Designing a nanobody against a DUF7417 domain-containing protein

The target was a DUF7417 domain-containing protein, or possibly a single domain of it. Its binding site was a largely helical surface where a cluster of aspartates lay near nonpolar side chains. Every structure and binding outcome described here came from computation rather than experiment.

Target sequence: MSRMGELVIDMISYESGELDSDDAMDLFATLIKSGMAWTLQGDYGRTARALIDRGLIDEDGDITPLVLEVDWL

Starting nanobody (VHH): EVQLVESGGGVVQPGGSLRLSCAASGFTISENSMYWYRQAAGIERELIARISSKGTIVYVDSVKGRFTISRDNSENTMYLQMNSLRAEDTGLYYCAKKLGGGLFEPGIKIWGQGTLVTVSS

Backbone model:
């Protein structure tokens, strides 16, 4: 499976609600790094901005250690 | 049934090394995000490391460069290699798997029983 094929599969899983939160975080990190977060449908851009604004992913698309402090309940 | 069993804890001197194991049954480790936690006496359980199903690893700063997560998919086992151990690393170490949750919604963690690591001179 190509890396682009894996990305498309993850996006489909995300949109259907079947991608867990850590895999979704990895997806958005990839989309931010590539710049695709800002060119896809608006939900991707809004979600990417929310992740950056909360400090979970930085503007370079790197996942921050703060992810270890959220969603642990 | 999902089960996690930690092992490999023990007593070591400062600067020593240990390798912890997390044996999983009832699910495939490589298809799940997996976590290491630790708990020192009188303190809340602390998440110290995560590996996603894609292999993306995040560590807290206090262990970064000293601890390494890895997986052996043929044994369905996750490992935590702990080097350069310090007294503050003493605690009960748990592995965990998340059930449910989302980017902005909490999930539920399924835990093992823990394995004790004591670092003392």
């Amino acid at each position: 499976m190509s890396r682009m094929g894996e990305l498309v599969i993850d996006m489909i899983s995300y949109e259907s609600g079947e991608l867990d939160s850590d895999d979704a975080m990895d997806l958005f990190a990839t989309l931010i790094k590539s710049g695709m977060a800002w060119t896809l449908q608006g939900d991707y851009g809004r979600t990417a901005r929310a992740l950056i604004d909360r400090g979970l992913i930085d503007e370079d698309g790197d996942i921050t250690p703060l992810v270890l402090e959220v969603d642990w309940l | 049934e999902v089960q996690l069993v930690e092992s490999g804890g023990g007593v070591v001197q400062p600067g020593g090394s240990l390798r912890l194991s997390c044996a999983a049954s009832g699910f495939t480790i490589s298809e799940n995000s997996m976590y290491w936690y630790r708990q020192a006496a009188g303190i809340e359980r602390e998440l110290i490391a995560r590996i996603s199903s894609k292999g993306t690893i995040v560590y807290v700063d206090s262990v970064k460069g000293r601890f390494t997560i890895s997986r052996d998919n043929s044994e369905n086992t996750m490992y935590l290699q702990m080097n350069s151990l310090r007294a503050e690393d003493t605690g009960l170490y748990y592995c965990a798997k998340k059930l449910g949750g989302g980017l902005f919604e909490p999930g539920i963690k399924i835990w093992g029983q823990g394995t004790l690591v004591t670092v003392s001179s």

Residues are numbered sequentially along each chain, not by an antibody scheme. In the starting model, target D22 accepted hydrogen bonds from binder S33 and Y35 and formed salt bridges with binder R50 and K98. Binder R50, S52 and T56 engaged target D26, binder S53 met target D23, and binder K54 paired with target D10. The nanobody's L47, V58 and V60 gathered around target L68, while its L103 and F104 rested on a patch that included target F28 and L51. Each mutant was made from, and compared with, the best design so far, called the incumbent.

1. With S53→R/Y59→H, both in CDR2, the modelled interface improved greatly. Serine had offered target D23 a hydrogen bond, whereas the longer, positive arginine formed salt bridges with target D10 and D23. Binder residue 59 only grazed target P65 and L68, before and after. The pose also shifted, bringing binder L103 against target Y14 and W72 and into a backbone hydrogen bond with target L19. Charge pairing was a plausible source of the gain, although neither change was made alone. This mutant became the incumbent.

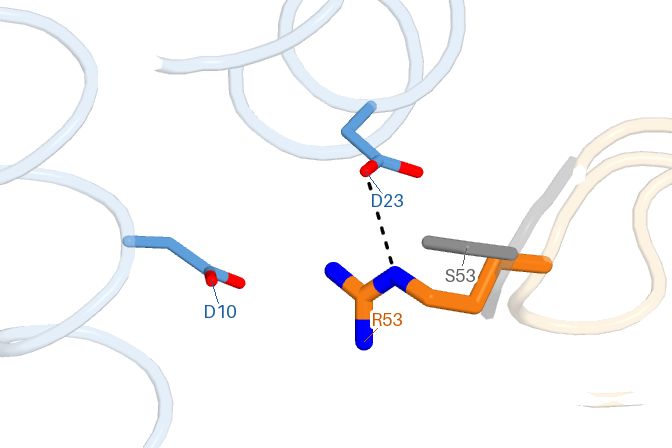
S53→R beside target D10 and D23, with the old side chain in gray, the new one in orange and target residues in blue. Each close-up shows one of several predicted models, with close polar atoms joined by dashes; the discussion ignores those that don't recur across predictions.

2. R53→Y, in CDR2, was expected to give a far weaker binder. Arginine had bridged target D10 and D23, and tyrosine had no positive charge to offer them. No reliable pose emerged, so lost charge pairing could only be inferred as the cause. R53 was retained.

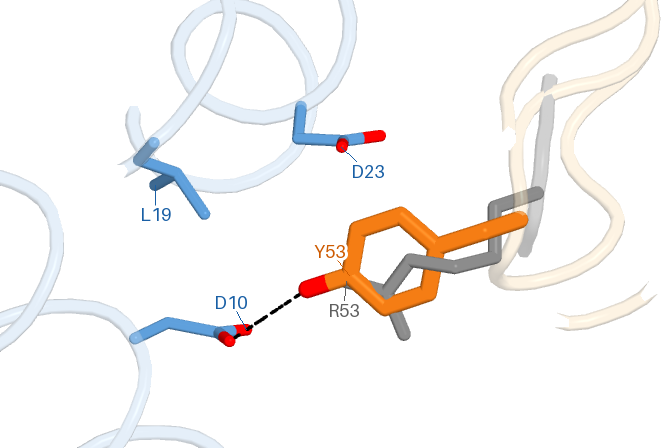
R53→Y, with target D10, L19 and D23.

3. After K54→N, in CDR2, the modelled interface deteriorated sharply. Lysine had formed a salt bridge with target D10, but the shorter, neutral asparagine merely lay against target D26. Binder S33 also lost its hydrogen bond to target D22. A new salt bridge from binder R50 to target D26 apparently could not compensate, and the change was discarded.

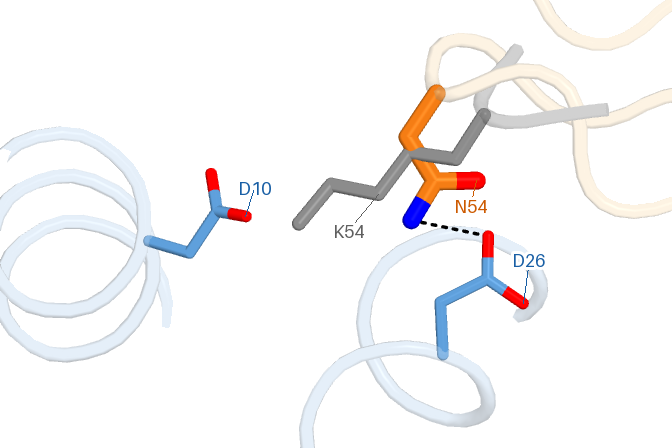
K54→N near target D10 and D26.

4. The CDR3 mutant G101→A was expected to be a stronger binder. Glycine had made no stable contact, and alanine only brushed target E18 and D20. Nearby, however, binder L103 gained packing and a backbone hydrogen bond with target G17, although binder S33 lost its hydrogen bond to target D22. Alanine restricts a backbone more than glycine does, so it may have steadied the loop in a useful shape. A101 was carried forward.

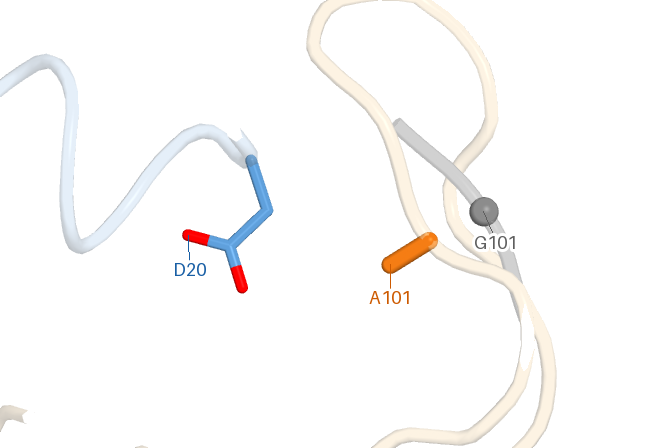
G101→A beside target D20.

5. The modelled interface deteriorated with V58→T, in CDR2. Threonine sat against target P65, V67 and L68 just as valine had, and binder V60 even gained contact with target L68. The contacts alone therefore did not explain the result. The two side chains are similar in shape, suggesting a cost for placing a hydroxyl on a nonpolar patch. The incumbent kept valine.

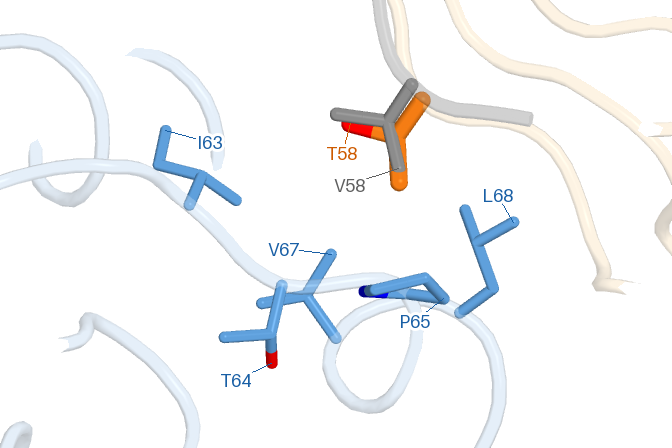
V58→T, with target I63, T64, P65, V67 and L68.

6. S33→A/V58→T, spanning CDR1 and CDR2, was expected to yield a weaker binder. Alanine still touched target D22, and threonine kept valine's partners. Elsewhere, binder R50 moved its packing from target D22 to L68, and binder L103 lost its contact with target Y14 and its backbone bond to target G17. Since V58→T had been unfavorable alone, the effect of alanine remained uncertain. Neither change was kept.

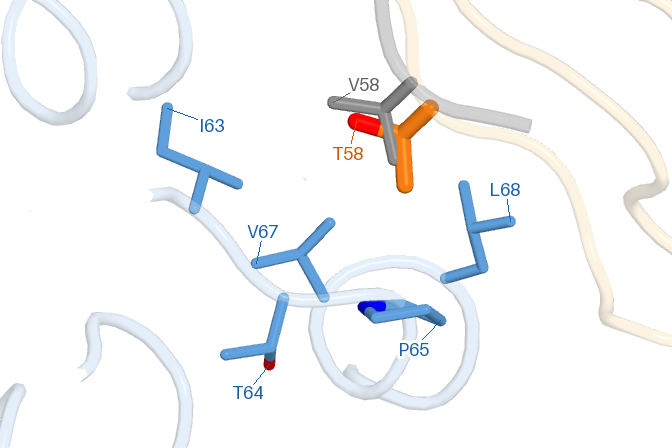
The V58→T change of the double mutant, near target P65, V67 and L68.

7. G102→L, in CDR3, left the modelled interface about as good as before. Glycine had skimmed the target from G17 to S21, whereas leucine settled against target E18. Binder S33 regained its hydrogen bond to target D22, but binder K98 lost its salt bridge there, and binder L103 lost its backbone bond to target G17. Gains and losses seemed to cancel, and the incumbent stood.

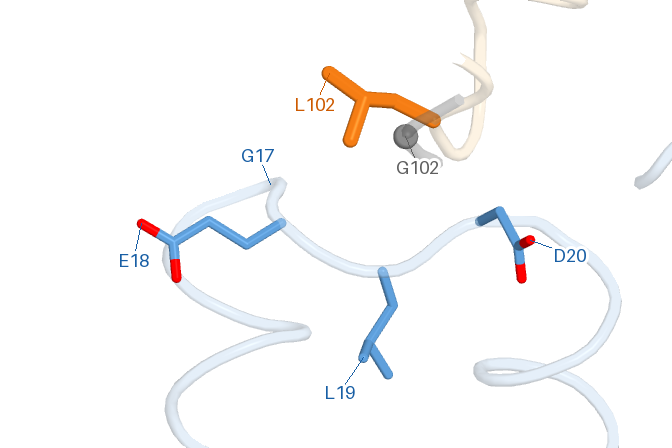
G102→L alongside target G17, E18, L19 and D20.

8. A weaker binder was expected from Y35→I, in CDR1. Tyrosine had both leaned on target D22 and hydrogen-bonded to it. Isoleucine, shorter and without a hydroxyl, made no lasting contact with the target. Binder S33 picked up a hydrogen bond to the same aspartate, but this apparently did not replace what tyrosine had supplied. Y35 stayed.

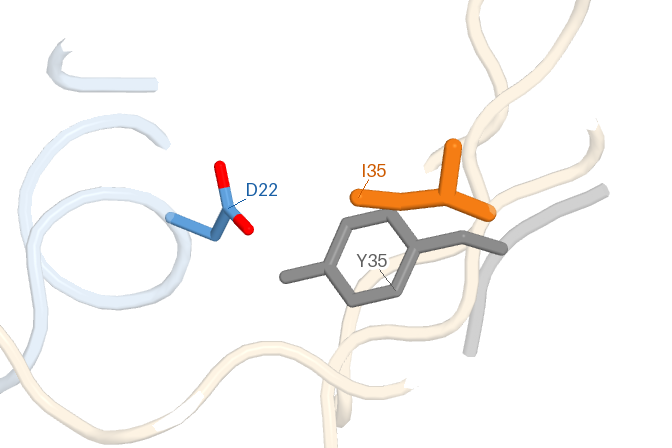
Y35→I beside target D22.

9. With R53→L, in CDR2, the modelled interface deteriorated greatly. Leucine preserved packing against target D23 but could not form arginine's salt bridges with target D10 and D23. Among other rearrangements, binder L103 lost contact with target W72. Filling the space beside these carboxylates seemed a poor substitute for pairing with their charge, and the mutant was set aside.

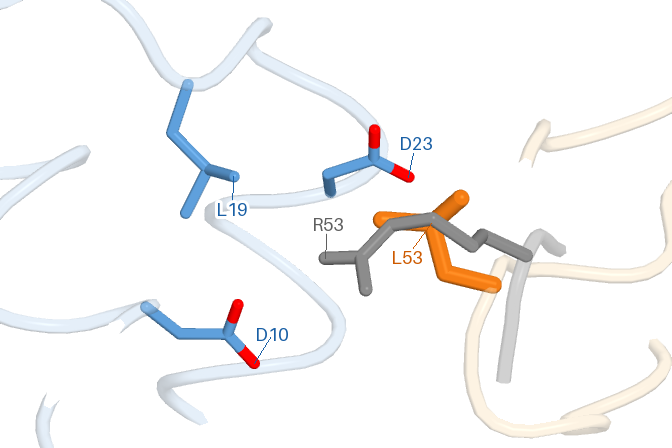
R53→L near target D10, L19 and D23.

10. The mutant Y35→K/R53→G, altered in CDR1 and CDR2, was expected to be a weaker binder. Lysine replaced tyrosine's hydrogen bond to target D22 with a salt bridge, while binder K98 lost its own bridge to that residue. Glycine gave up arginine's salt bridges, although the binder backbone at positions 53 and 54 now hydrogen-bonded to target D23. These new bonds may have softened the loss of arginine, but the two changes could not be separated. The incumbent was unchanged.

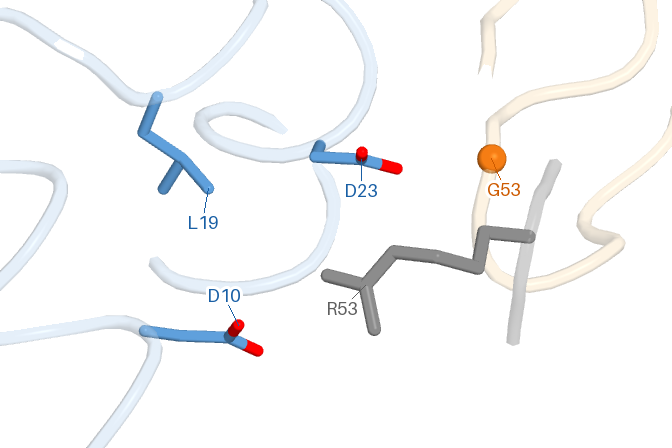
R53→G, with target D10, L19 and D23.

11. V58→L, in CDR2, caused the modelled interface to deteriorate. Leucine kept contact with target V67 and L68 but exchanged target P65 for I63. That small difference did not clearly explain the outcome. Taken with the threonine result, it suggested that this patch suited valine's combination of compact shape and nonpolar character. V58 was retained.

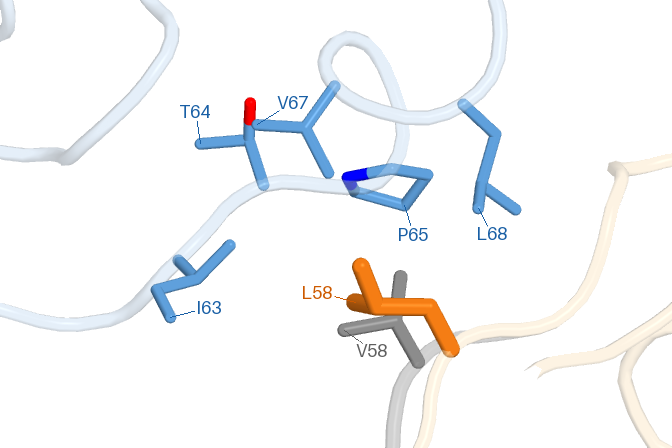
V58→L beside target I63, T64, P65, V67 and L68.

12. A far weaker binder was expected from S33→R/V58→L, in CDR1 and CDR2. Serine had fitted against target D22 and valine against the nonpolar patch, but the mutant could not be placed on the target with confidence. Leucine alone had cost less, so arginine probably added to the damage, perhaps by crowding an aspartate already served by binder R50 and K98. Both changes were dropped.

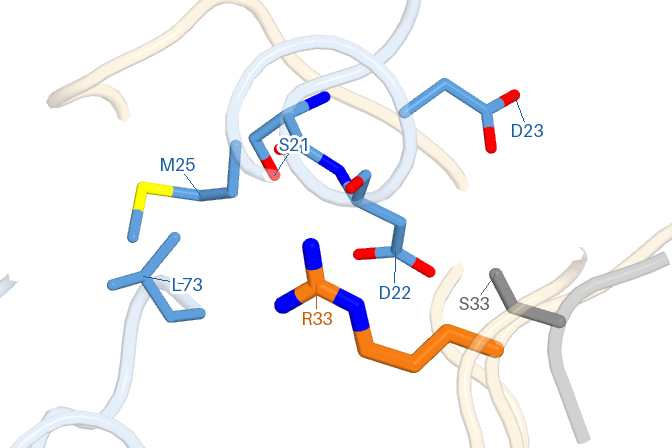
S33→R, with target S21, D22, D23, M25 and L73.

13. R53→S/L103→I, in CDR2 and CDR3, was expected to produce a much weaker binder. Arginine had paired with target D10 and D23, while leucine had packed against target Y14, G17 and W72 and made backbone bonds to target G17 and L19. The mutant's pose was too uncertain for its contacts to be read. Removing arginine might have sufficed to explain the decline, leaving the effect of isoleucine unknown. The incumbent remained.

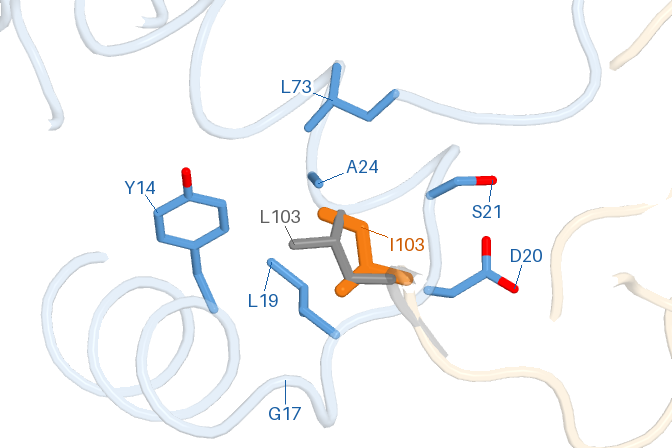
L103→I among target residues including Y14, G17 and L19.

14. The modelled interface deteriorated after G102→Y, in CDR3. Tyrosine lay across target E18, L19 and D20, which glycine had hardly touched. Meanwhile, binder K98 lost its salt bridge to target D22, and binder L103 lost its packing and backbone bond with target G17. Leucine had been tolerated here, so the larger ring may have disturbed neighboring contacts more than its own packing could repay. Glycine was kept.

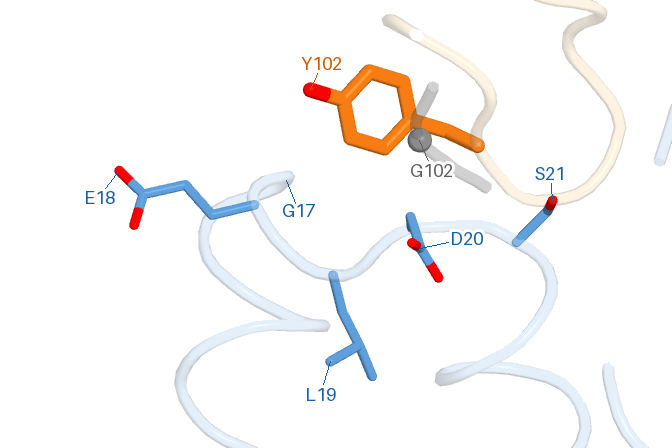
G102→Y beside target G17 through S21, with the old binder laid onto the new pose.

15. The CDR2 mutant R53→E was expected to be a far weaker binder. Glutamate still touched target D23, but the salt bridges to target D10 and D23 were gone, and its negative charge lay close to that of D23. Repulsion probably compounded the lost attraction, despite a new bridge from binder R50 to target D26. The change was rejected.

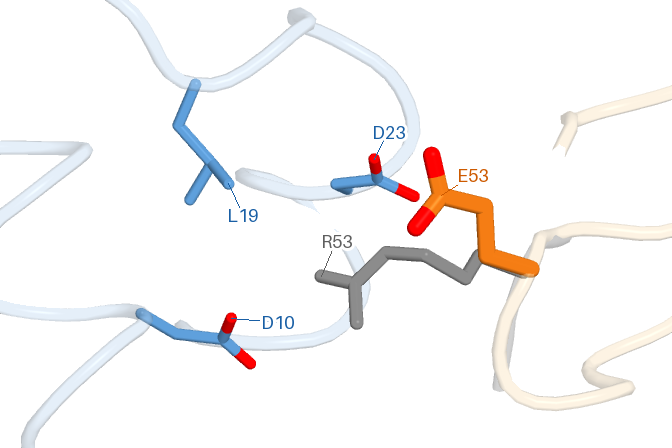
R53→E near target D10, L19 and D23.

16. With S52→T, in CDR2, the modelled interface improved. Threonine preserved serine's hydrogen bond to target D26 and also packed against that residue. Its extra methyl group probably gave a closer fit while leaving the hydroxyl available to the carboxylate. This mutant became the incumbent.

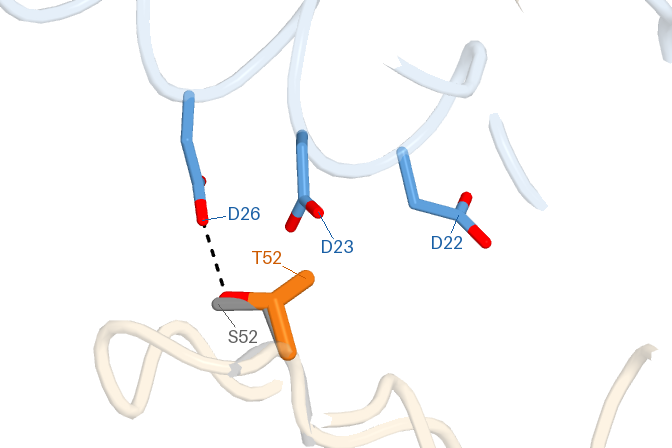
S52→T, with target D22, D23 and D26.

17. After R53→Y/F104→N, in CDR2 and CDR3, the modelled interface deteriorated severely. Tyrosine hydrogen-bonded to target D10 and rested on target D23, replacing salt bridges with neutral contacts. Binder residue 104 made only glancing contact with target W72 in either form. R53→Y alone had been very costly in an earlier incumbent, making it the likelier cause. Neither change was adopted.

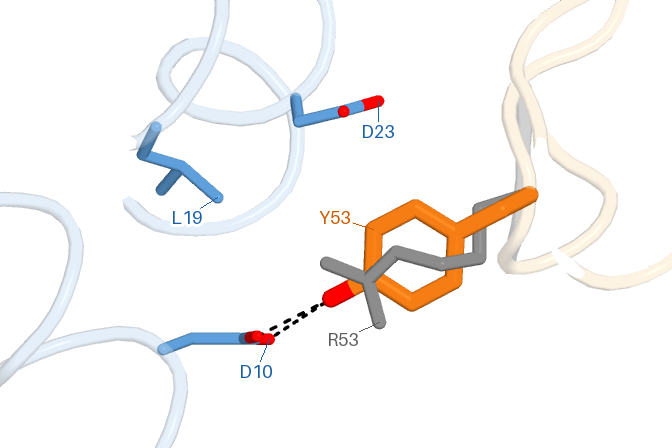
The R53→Y change of the double mutant, near target D10, L19 and D23.

18. K98→H, in CDR3, was expected to give a much weaker binder. Lysine had formed a salt bridge with target D22, whereas the mutant yielded no dependable pose. Histidine is shorter and mostly uncharged at neutral pH, so it presumably could not sustain that pairing. Other mutants had lost the bridge at less cost, however, so this was probably only part of the explanation. K98 was retained.

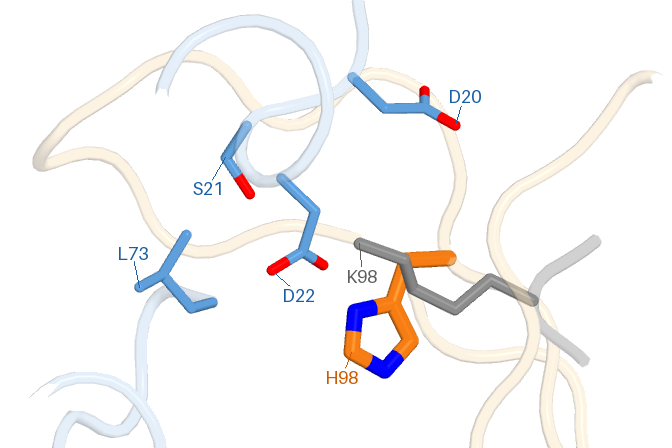
K98→H beside target D20, S21, D22 and L73.

The best design overall was mutant 16, which carried S52→T/S53→R/Y59→H/G101→A. Its interface was predicted with confidence, and it was expected to be a far stronger binder than the starting nanobody.

Final sequence: EVQLVESGGGVVQPGGSLRLSCAASGFTISENSMYWYRQAAGIERELIARITRKGTIVHVDSVKGRFTISRDNSENTMYLQMNSLRAEDTGLYYCAKKLGAGLFEPGIKIWGQGTLVTVSS

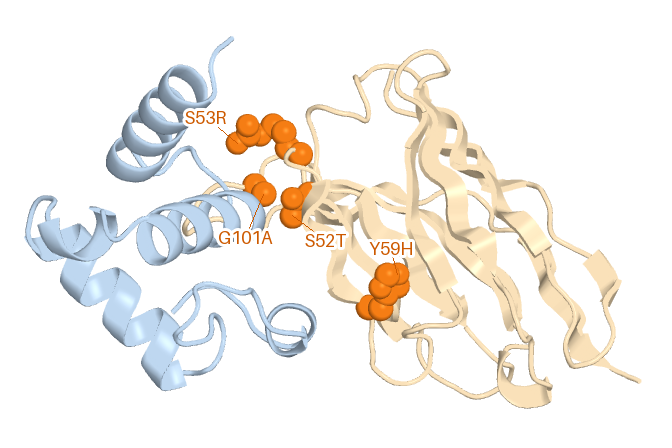
The whole final complex, with the target in pale blue, the binder in pale orange and the side chains that differ from the start as orange spheres.

Against this target, the predictions favored long, positive side chains placed within reach of the aspartates. Binder R53 paired with target D10 and D23, binder K54 with target D10, and binder R50 and K98 with target D22. Hydroxyl groups completed this network, with binder Y35 reaching target D22 and binder T52 and T56 meeting target D26. At position 52, threonine was preferred to serine.

Beyond the acidic cluster, the models favored a compact, nonpolar valine at binder position 58 against target P65, V67 and L68, supported by binder L47. In CDR3, L103 lay against target Y14 and W72 and bonded through its backbone to target G17 and L19. Alanine was preferred to glycine at binder position 101, while extra bulk at 102 brought no benefit. The predictions argued against removing the positive side chains at binder positions 53, 54 or 98, placing an acid at 53, exchanging Y35 for isoleucine, making 58 larger or more polar, or putting tyrosine at 102. Arginine at binder position 33, tried only alongside another change, also appeared unfavorable, suggesting that added positive charge helped only where it had room and an available partner.